# Side-chain changes in a minibinder against a nuclear transport factor 2 family protein

The target, from the Terrabacteria group: MGSRSEDVDAVTEVATEYFQAWFAGDGDRMRAVLHPALAKRTRAAPGTHSLALHEDPVETLVADTAGGEGTGFVPWQEVTVLDVVRDIATVKVHSEPFDEYLHLARFADGWLIVNALYLTAE

The starting binder, 88 residues long: MSKAERLLTLYLKEILKSPASDEEVEEALESLVRSFANKDDDPEAYRRVINYLYNLLENEIPDRDSNRFRHRIALRALESIEERIRNR

The two are predicted to dock like this:
């Protein structure tokens, strides 16, 4: 079990890699930072009263990444680790296309993203 | 392309894949068009946004069996929005 400072660095690195993989169109790098049961969500009908959520399971996100969905954006992000509690963490990432809240958990081989809630920029 | 066009592409893909109802999809598309068109003082801004979304539906986002019905609803919604804007 790493120190809190080491955990903040590790979580920062995973969140950074998550966005950089998307910007690079690299599906293998994307898959490497995600838990296979990832719950990634955004509002399905923004600007309305709808309760519907759009969901991006791992296979969809990996395929969209590999298809180059992110390759046209400025490949920059600002990662803020909001909290680390033992084996879980909350991270905020700001970028050109998204503001995103991530939940990460520590597993045997390192930290993985397990939840993401995002907002597409206007 | 422009930042606005890249963001429109992301939004359209999200809307097409979502479980929202057909009516909610139409409302979301109208909200999207208004949000992006209202960033400019140009009266042609609505036409440019709508035409870009048409182009995405026709040329960049595949009409596959899994989303074919939603793709058709989006096309009809854009036609309806365009007609309302033209008649203002």
């Amino acid at each position: 079990m790493g120190s809190r400072s080491e955990d903040v660095d590790a979580v920062t690195e995973v969140a950074t890699e998550y966005f950089q993989a998307w910007f690079a169109g690299d599906g293998d790098r994307m898959r490497a930072v995600l838990h296979p049961a990832l719950a990634k969500r955004t509002r399905a009908a923004p600007g309305t009263h709808s309760l519907a959520l759009h969901e991006d399971p791992v296979e969809t996100l990996v395929a969209d990444t590999a298809g180059g969905e992110g390759t046209g954006f400025v490949p920059w992000q600002e990662v803020t680790v909001l909290d680390v509690v033992r084996d879980i963490a909350t991270v905020k990432v700001h970028s050109e296309p998204f503001d995103e809240y991530l939940h990460l958990a520590r597993f045997a081989d390192g930290w993985l993203i397990v939840n993401a809630l995002y907002l597409t920029a206007e | 392309m422009s930042k606005a066009e890249r963001l429109l592409t992301l939004y359209l893909k999200e809307i097409l894949k979502s479980p929202a109802s057909d009516e909610e999809v139409e409302e979301a598309l109208e909200s999207l068009v208004r949000s992006f068109a209202n960033k400019d003082d140009d009266p042609e801004a609505y036409r440019r946004v709508i035409n870009y979304l048409y182009n995405l539906l026709e040329n960049e986002i595949p009409d596959r069996d899994s989303n074919r019905f939603r793709h058709r609803i989006a096309l009809r919604a854009l036609e309806s929005i365009e007609e309302r804007i033209r008649n203002r």

The site combined a largely nonpolar patch (target Trp22, Phe73, Pro97 and Phe98), strand residues including His54, Tyr118 and Thr120, the loop from Ala44 to Ala52, and the C-terminal Glu122. The binder's first helix lay across the patch and strands, while its second followed the loop toward Glu122.

All structures and effects here came from computational prediction, and none was confirmed by experiment. Each mutant was compared with its parent, the best design up to that point.

## Contacts along both helices

The first mutant combined E24K and K39W, and its predicted affinity was lower. Binder Glu24 had hydrogen-bonded to target Ser50, and binder Lys39 to the backbone of target Glu122. Reversing one charge and replacing the other with a bulky ring could have disturbed either contact, but the mutant had no reliable pose to show which.

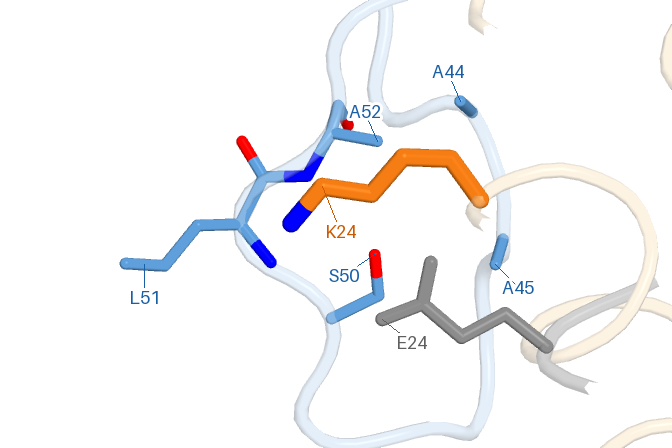
E24K laid onto the parent's pose near target Ser50, Leu51 and Ala52, with the old side chain gray, the new one orange and target residues blue. Dashes in these pictures mark polar contacts in a single prediction; the text counts only contacts that most of the models share.

With R6K and P19V, predicted affinity was about unchanged. Binder Arg6 had made a salt bridge with target Glu96 and a hydrogen bond to the Gly72 backbone, while binder Pro19 rested on target Leu53. Lysine kept the charge and valine stayed nonpolar, which may explain the tolerance, although their placement was uncertain.

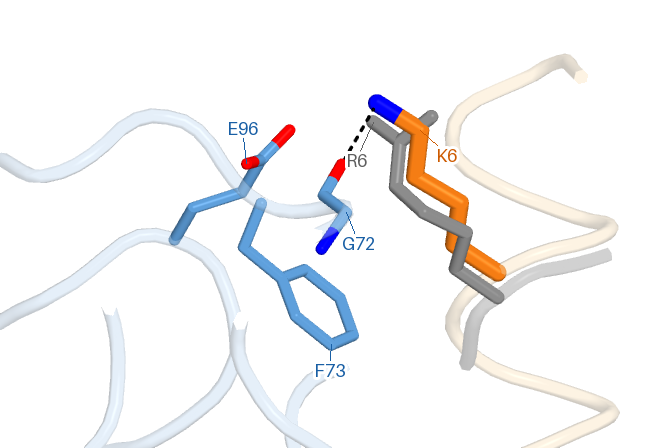
R6K beside target Gly72, Phe73 and Glu96.

L7K together with I15M was predicted to impair binding. Binder Leu7 had nestled against target Phe73, Pro97 and Ala121, whereas Ile15 only grazed target Ala44. A charge would plausibly be costly among those nonpolar groups, but no dependable pose emerged, and methionine may have contributed.

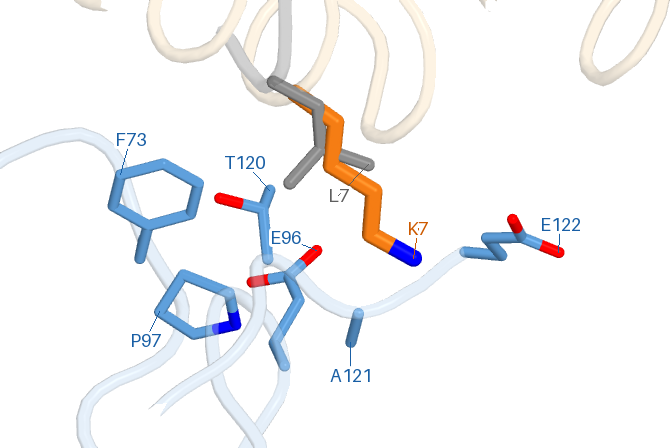
L7K near target Phe73, Pro97 and Ala121.

Pairing Y11F with F36I was expected to hurt. Binder Tyr11 had touched target Pro46 and hydrogen-bonded to the backbone of Thr120 and Ala121, and binder Phe36 had leaned on target Glu122. Losing either the hydroxyl or the Phe36 ring could have mattered, and the uncertain structure left the cause open.

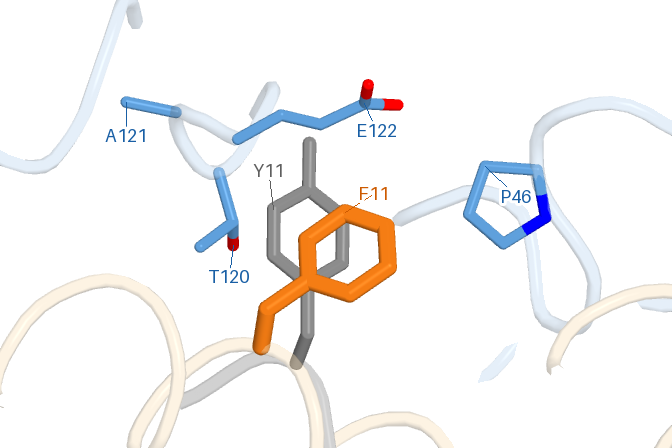
Y11F near target Pro46, Thr120 and Ala121.

R6F alone was predicted to destabilize the complex. The mutant could not be placed with confidence, but phenylalanine lacks the groups that had let arginine bond to target Gly72 and Glu96. Having target Phe73 nearby was apparently not enough to suit a ring.

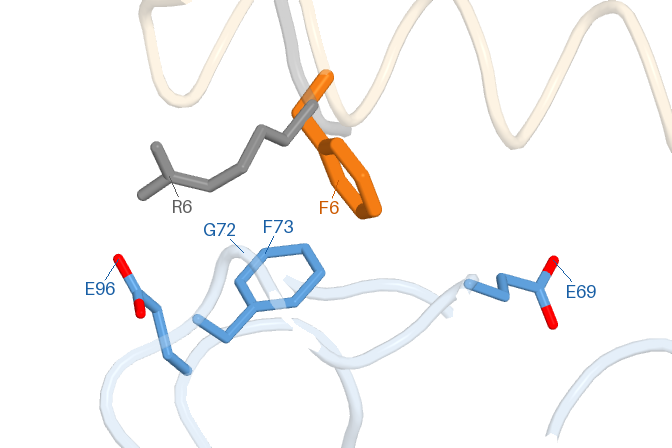
R6F near target Gly72, Phe73 and Glu96.

## The strand surface and its neighbors

Predicted affinity rose with E14D, which became the parent. Binder Glu14 had hydrogen-bonded to target Thr120; the shorter aspartate bonded to His54 and Tyr118 instead. Binder Ser18 also gained contact with His54, while Pro19 lost Leu53. The new bonds seemed to outweigh that loss and the nearby like charge of target Asp56.

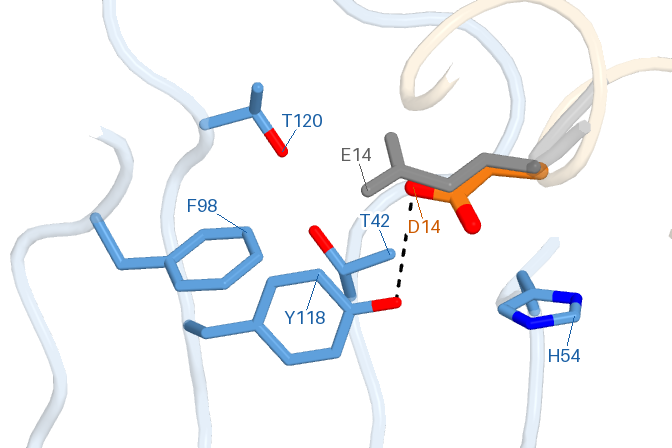
E14D among target His54, Tyr118 and Thr120.

D14Y, at the same position, was expected to hurt. Tyrosine gave up aspartate's hydrogen bonds, bonded to target Glu69 and lay against Phe98 and Tyr118. The binder shifted, gaining some polar contacts, but its Leu7, Leu10 and Tyr11 lost touch with target Ala121, Thr120 and Pro46, respectively. The long side chain probably fitted only at its neighbors' expense.

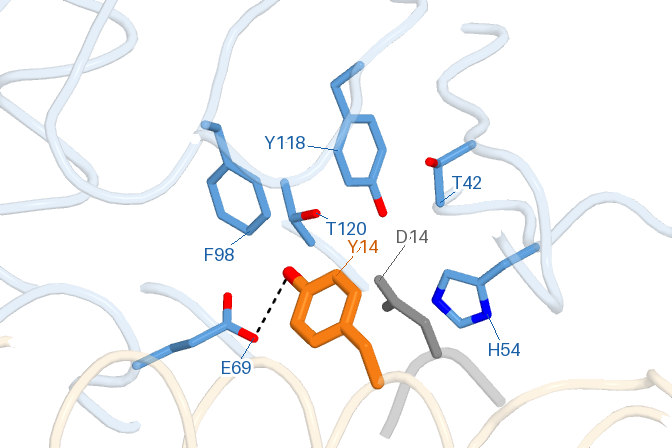
D14Y near target His54, Glu69, Phe98 and Tyr118.

For I15V plus A28G, predicted affinity fell. Valine brushed target Ala44 much as isoleucine had, but glycine lost the snug contact between binder Ala28 and target Ala45. Binder Tyr11 also lost its hydrogen bond to target Ala121. Both changes removed nonpolar bulk, and glycine tends to loosen helices, so either could have been responsible.

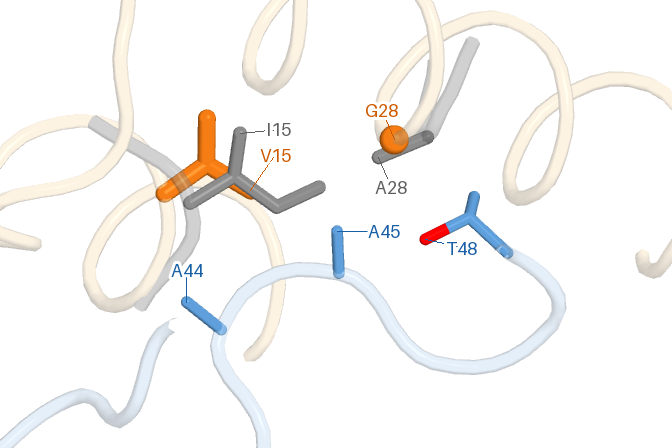
A28G and I15V beside target Ala44, Ala45 and Thr48.

## The nonpolar patch and the target loop

L10F was predicted to impair binding severely. Binder Leu10 had been surrounded by target Trp22, Glu69, Phe73, Phe98 and Thr120. No trustworthy pose was found for the mutant, but a larger, rigid ring probably did not fit the space that leucine filled.

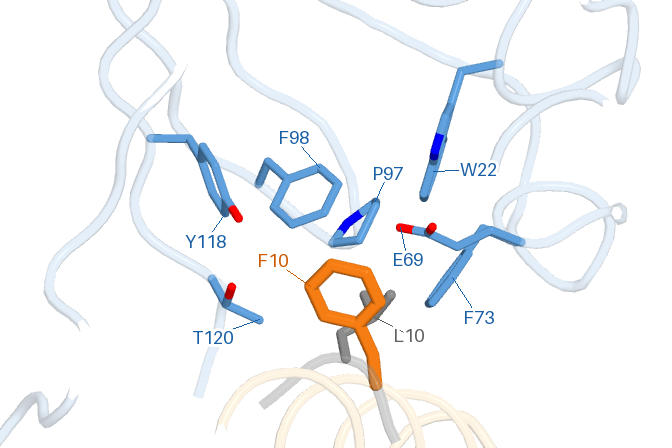
L10F among target Trp22, Phe73, Phe98 and Thr120.

I15V on its own gave a much lower predicted affinity and no reliable pose. Isoleucine's marginal contact with target Ala44 did not explain this, nor why the drop exceeded that seen alongside A28G. The residue may have supported the binder's own fold.

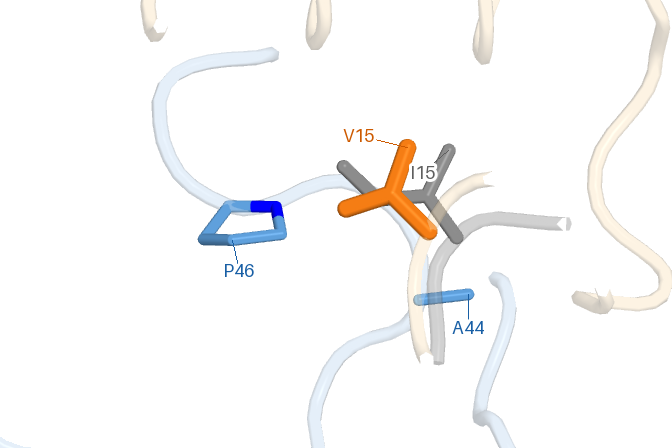
I15V near target Ala44 and Pro46.

The combination of R6M and E24Q was predicted to destabilize the complex. Methionine still lay against target Gly72 and Phe73 but lost arginine's backbone hydrogen bond. Glutamine lost the bond to target Ser50, and binder Ser18 came away from target His54. These lost contacts offered a likely explanation without singling out either change.

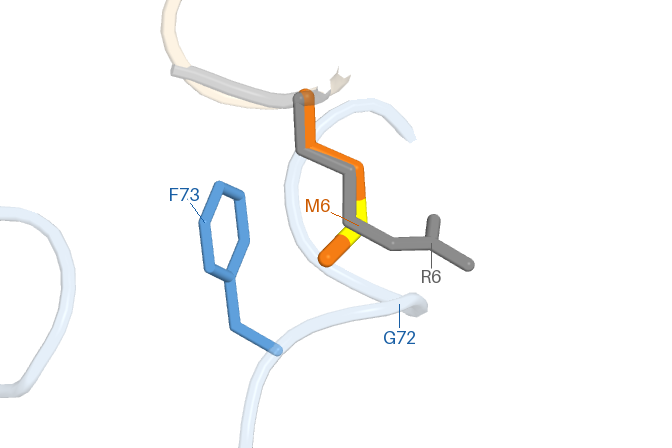
R6M against target Gly72 and Phe73.

E24Q alone was also expected to hurt. This time glutamine kept both the hydrogen bond and the close contact with target Ser50, so the contacts gave no clear reason. A charged carboxylate may simply have been a stronger acceptor than a neutral amide.

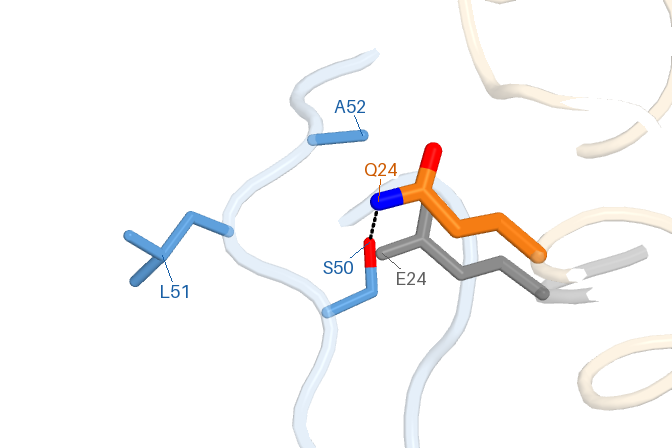
E24Q beside target Ser50, Leu51 and Ala52.

With E24S, predicted affinity fell sharply. Serine lacked both the charge and the reach of glutamate, and probably could not maintain the link to target Ser50, though the pose was too uncertain to tell.

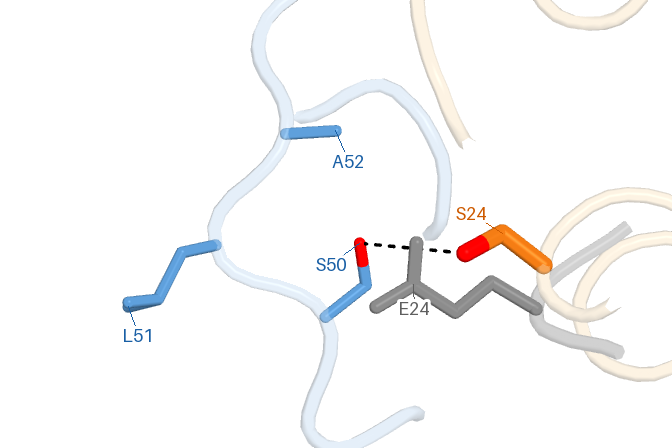
E24S near target Ser50, Leu51 and Ala52.

## The target's C-terminus and adjoining strands

T9Y with S35R was predicted to improve binding greatly, and both changes were carried forward. Binder Ser35 had scarcely reached target Glu122; arginine formed a salt bridge with it and hydrogen-bonded to the Pro46 backbone. Tyrosine only skimmed target Glu69, where threonine had made no steady contact. Meanwhile, binder Asp14 lost its bond to target His54, and Ser18 left Ala44. Arginine's long, charged side chain looked the likelier source of the gain, but neither change was tested alone.

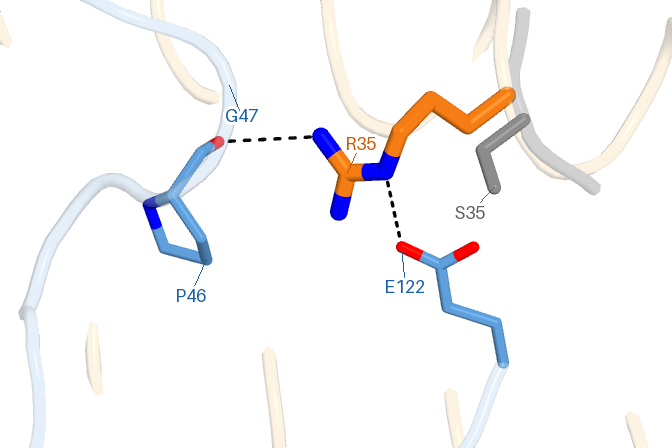
S35R near target Pro46, Gly47 and Glu122.

Y11H and D14H together were predicted to stabilize the complex, giving the next parent. Binder His11 retained tyrosine's hydrogen bonds to the target backbone at Thr120 and Ala121, though it no longer touched Pro46. Binder His14 kept aspartate's contacts with target Thr42 and His54 and its bond to Tyr118, added a bond to Thr120, and pressed against both Tyr118 and Thr120. Binder Arg35 also settled against Glu122. A compact polar ring seemed to offer both packing and hydrogen bonding, although the credit belonged to the pair.

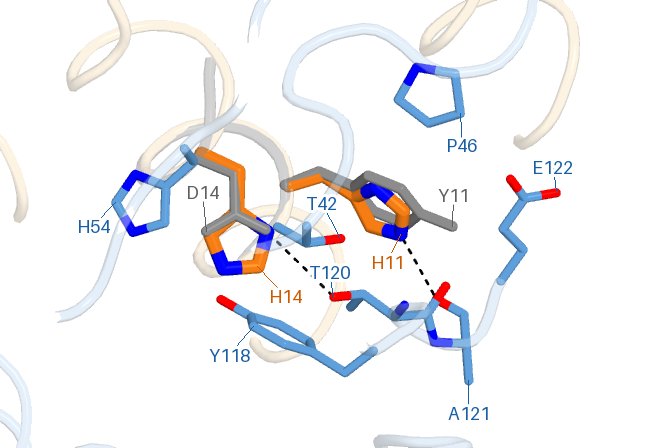
D14H and Y11H near target His54, Tyr118, Thr120 and Ala121.

H14R combined with A74G lowered predicted affinity substantially. Arginine gained a salt bridge to target Glu69 and kept His54 and Tyr118, but lost histidine's contacts with Thr42 and Thr120. Despite some new packing along the target loop, binder Lys17 lost its backbone bond to target His54, and Arg35 its bond to Pro46. Binder position 74 made no steady target contact with either residue. Arginine may have been too long, or glycine may have weakened the binder's fourth helix.

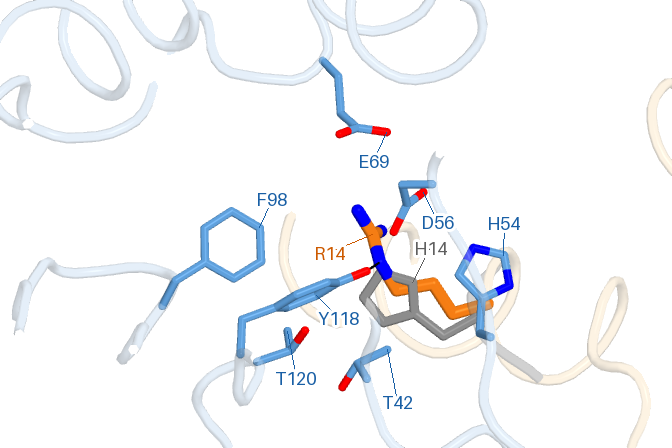
H14R near target Thr42, His54, Glu69, Tyr118 and Thr120.

## What the predictions favored at this site

The best design carried T9Y, Y11H, D14H (originally Glu14) and S35R. Its interface was modelled with confidence, and its predicted affinity was far higher than the starting binder's.

Its sequence: MSKAERLLYLHLKHILKSPASDEEVEEALESLVRRFANKDDDPEAYRRVINYLYNLLENEIPDRDSNRFRHRIALRALESIEERIRNR

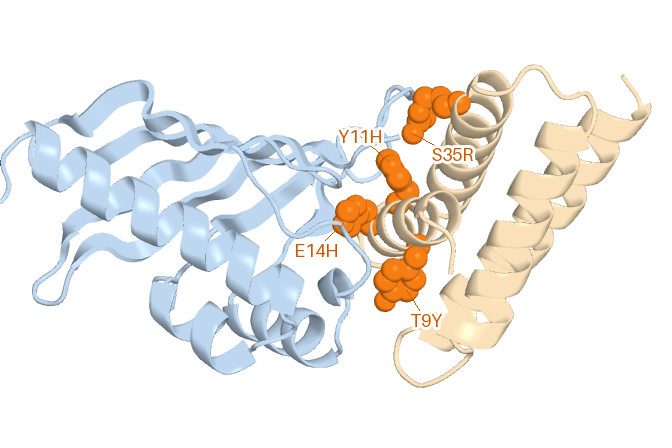
The final complex, with the target pale blue, the binder pale orange and side chains that differ from the start as orange spheres.

On the binder's first helix, the predictions favored leucines at 7 and 10 against the nonpolar patch, and a hydrogen-bond donor at 11 for the target backbone at Thr120 and Ala121. Position 14 did best with a compact polar side chain that reached target His54 and Tyr118. Position 6 appeared to prefer a positive charge, and isoleucine outperformed valine at 15.

On the second helix, they favored glutamate at 24 for target Ser50 and, as part of a paired change, arginine at 35 to link target Pro46 and Glu122. Binder Ala28, Phe36 and Lys39 were retained, though never tested singly.

The clearest things to avoid were phenylalanine at 6 or 10, tyrosine at 14, valine at 15, and glutamine or serine at 24. Lysine at 7, arginine at 14 and glycine within helices were also suspect, on evidence from paired changes only.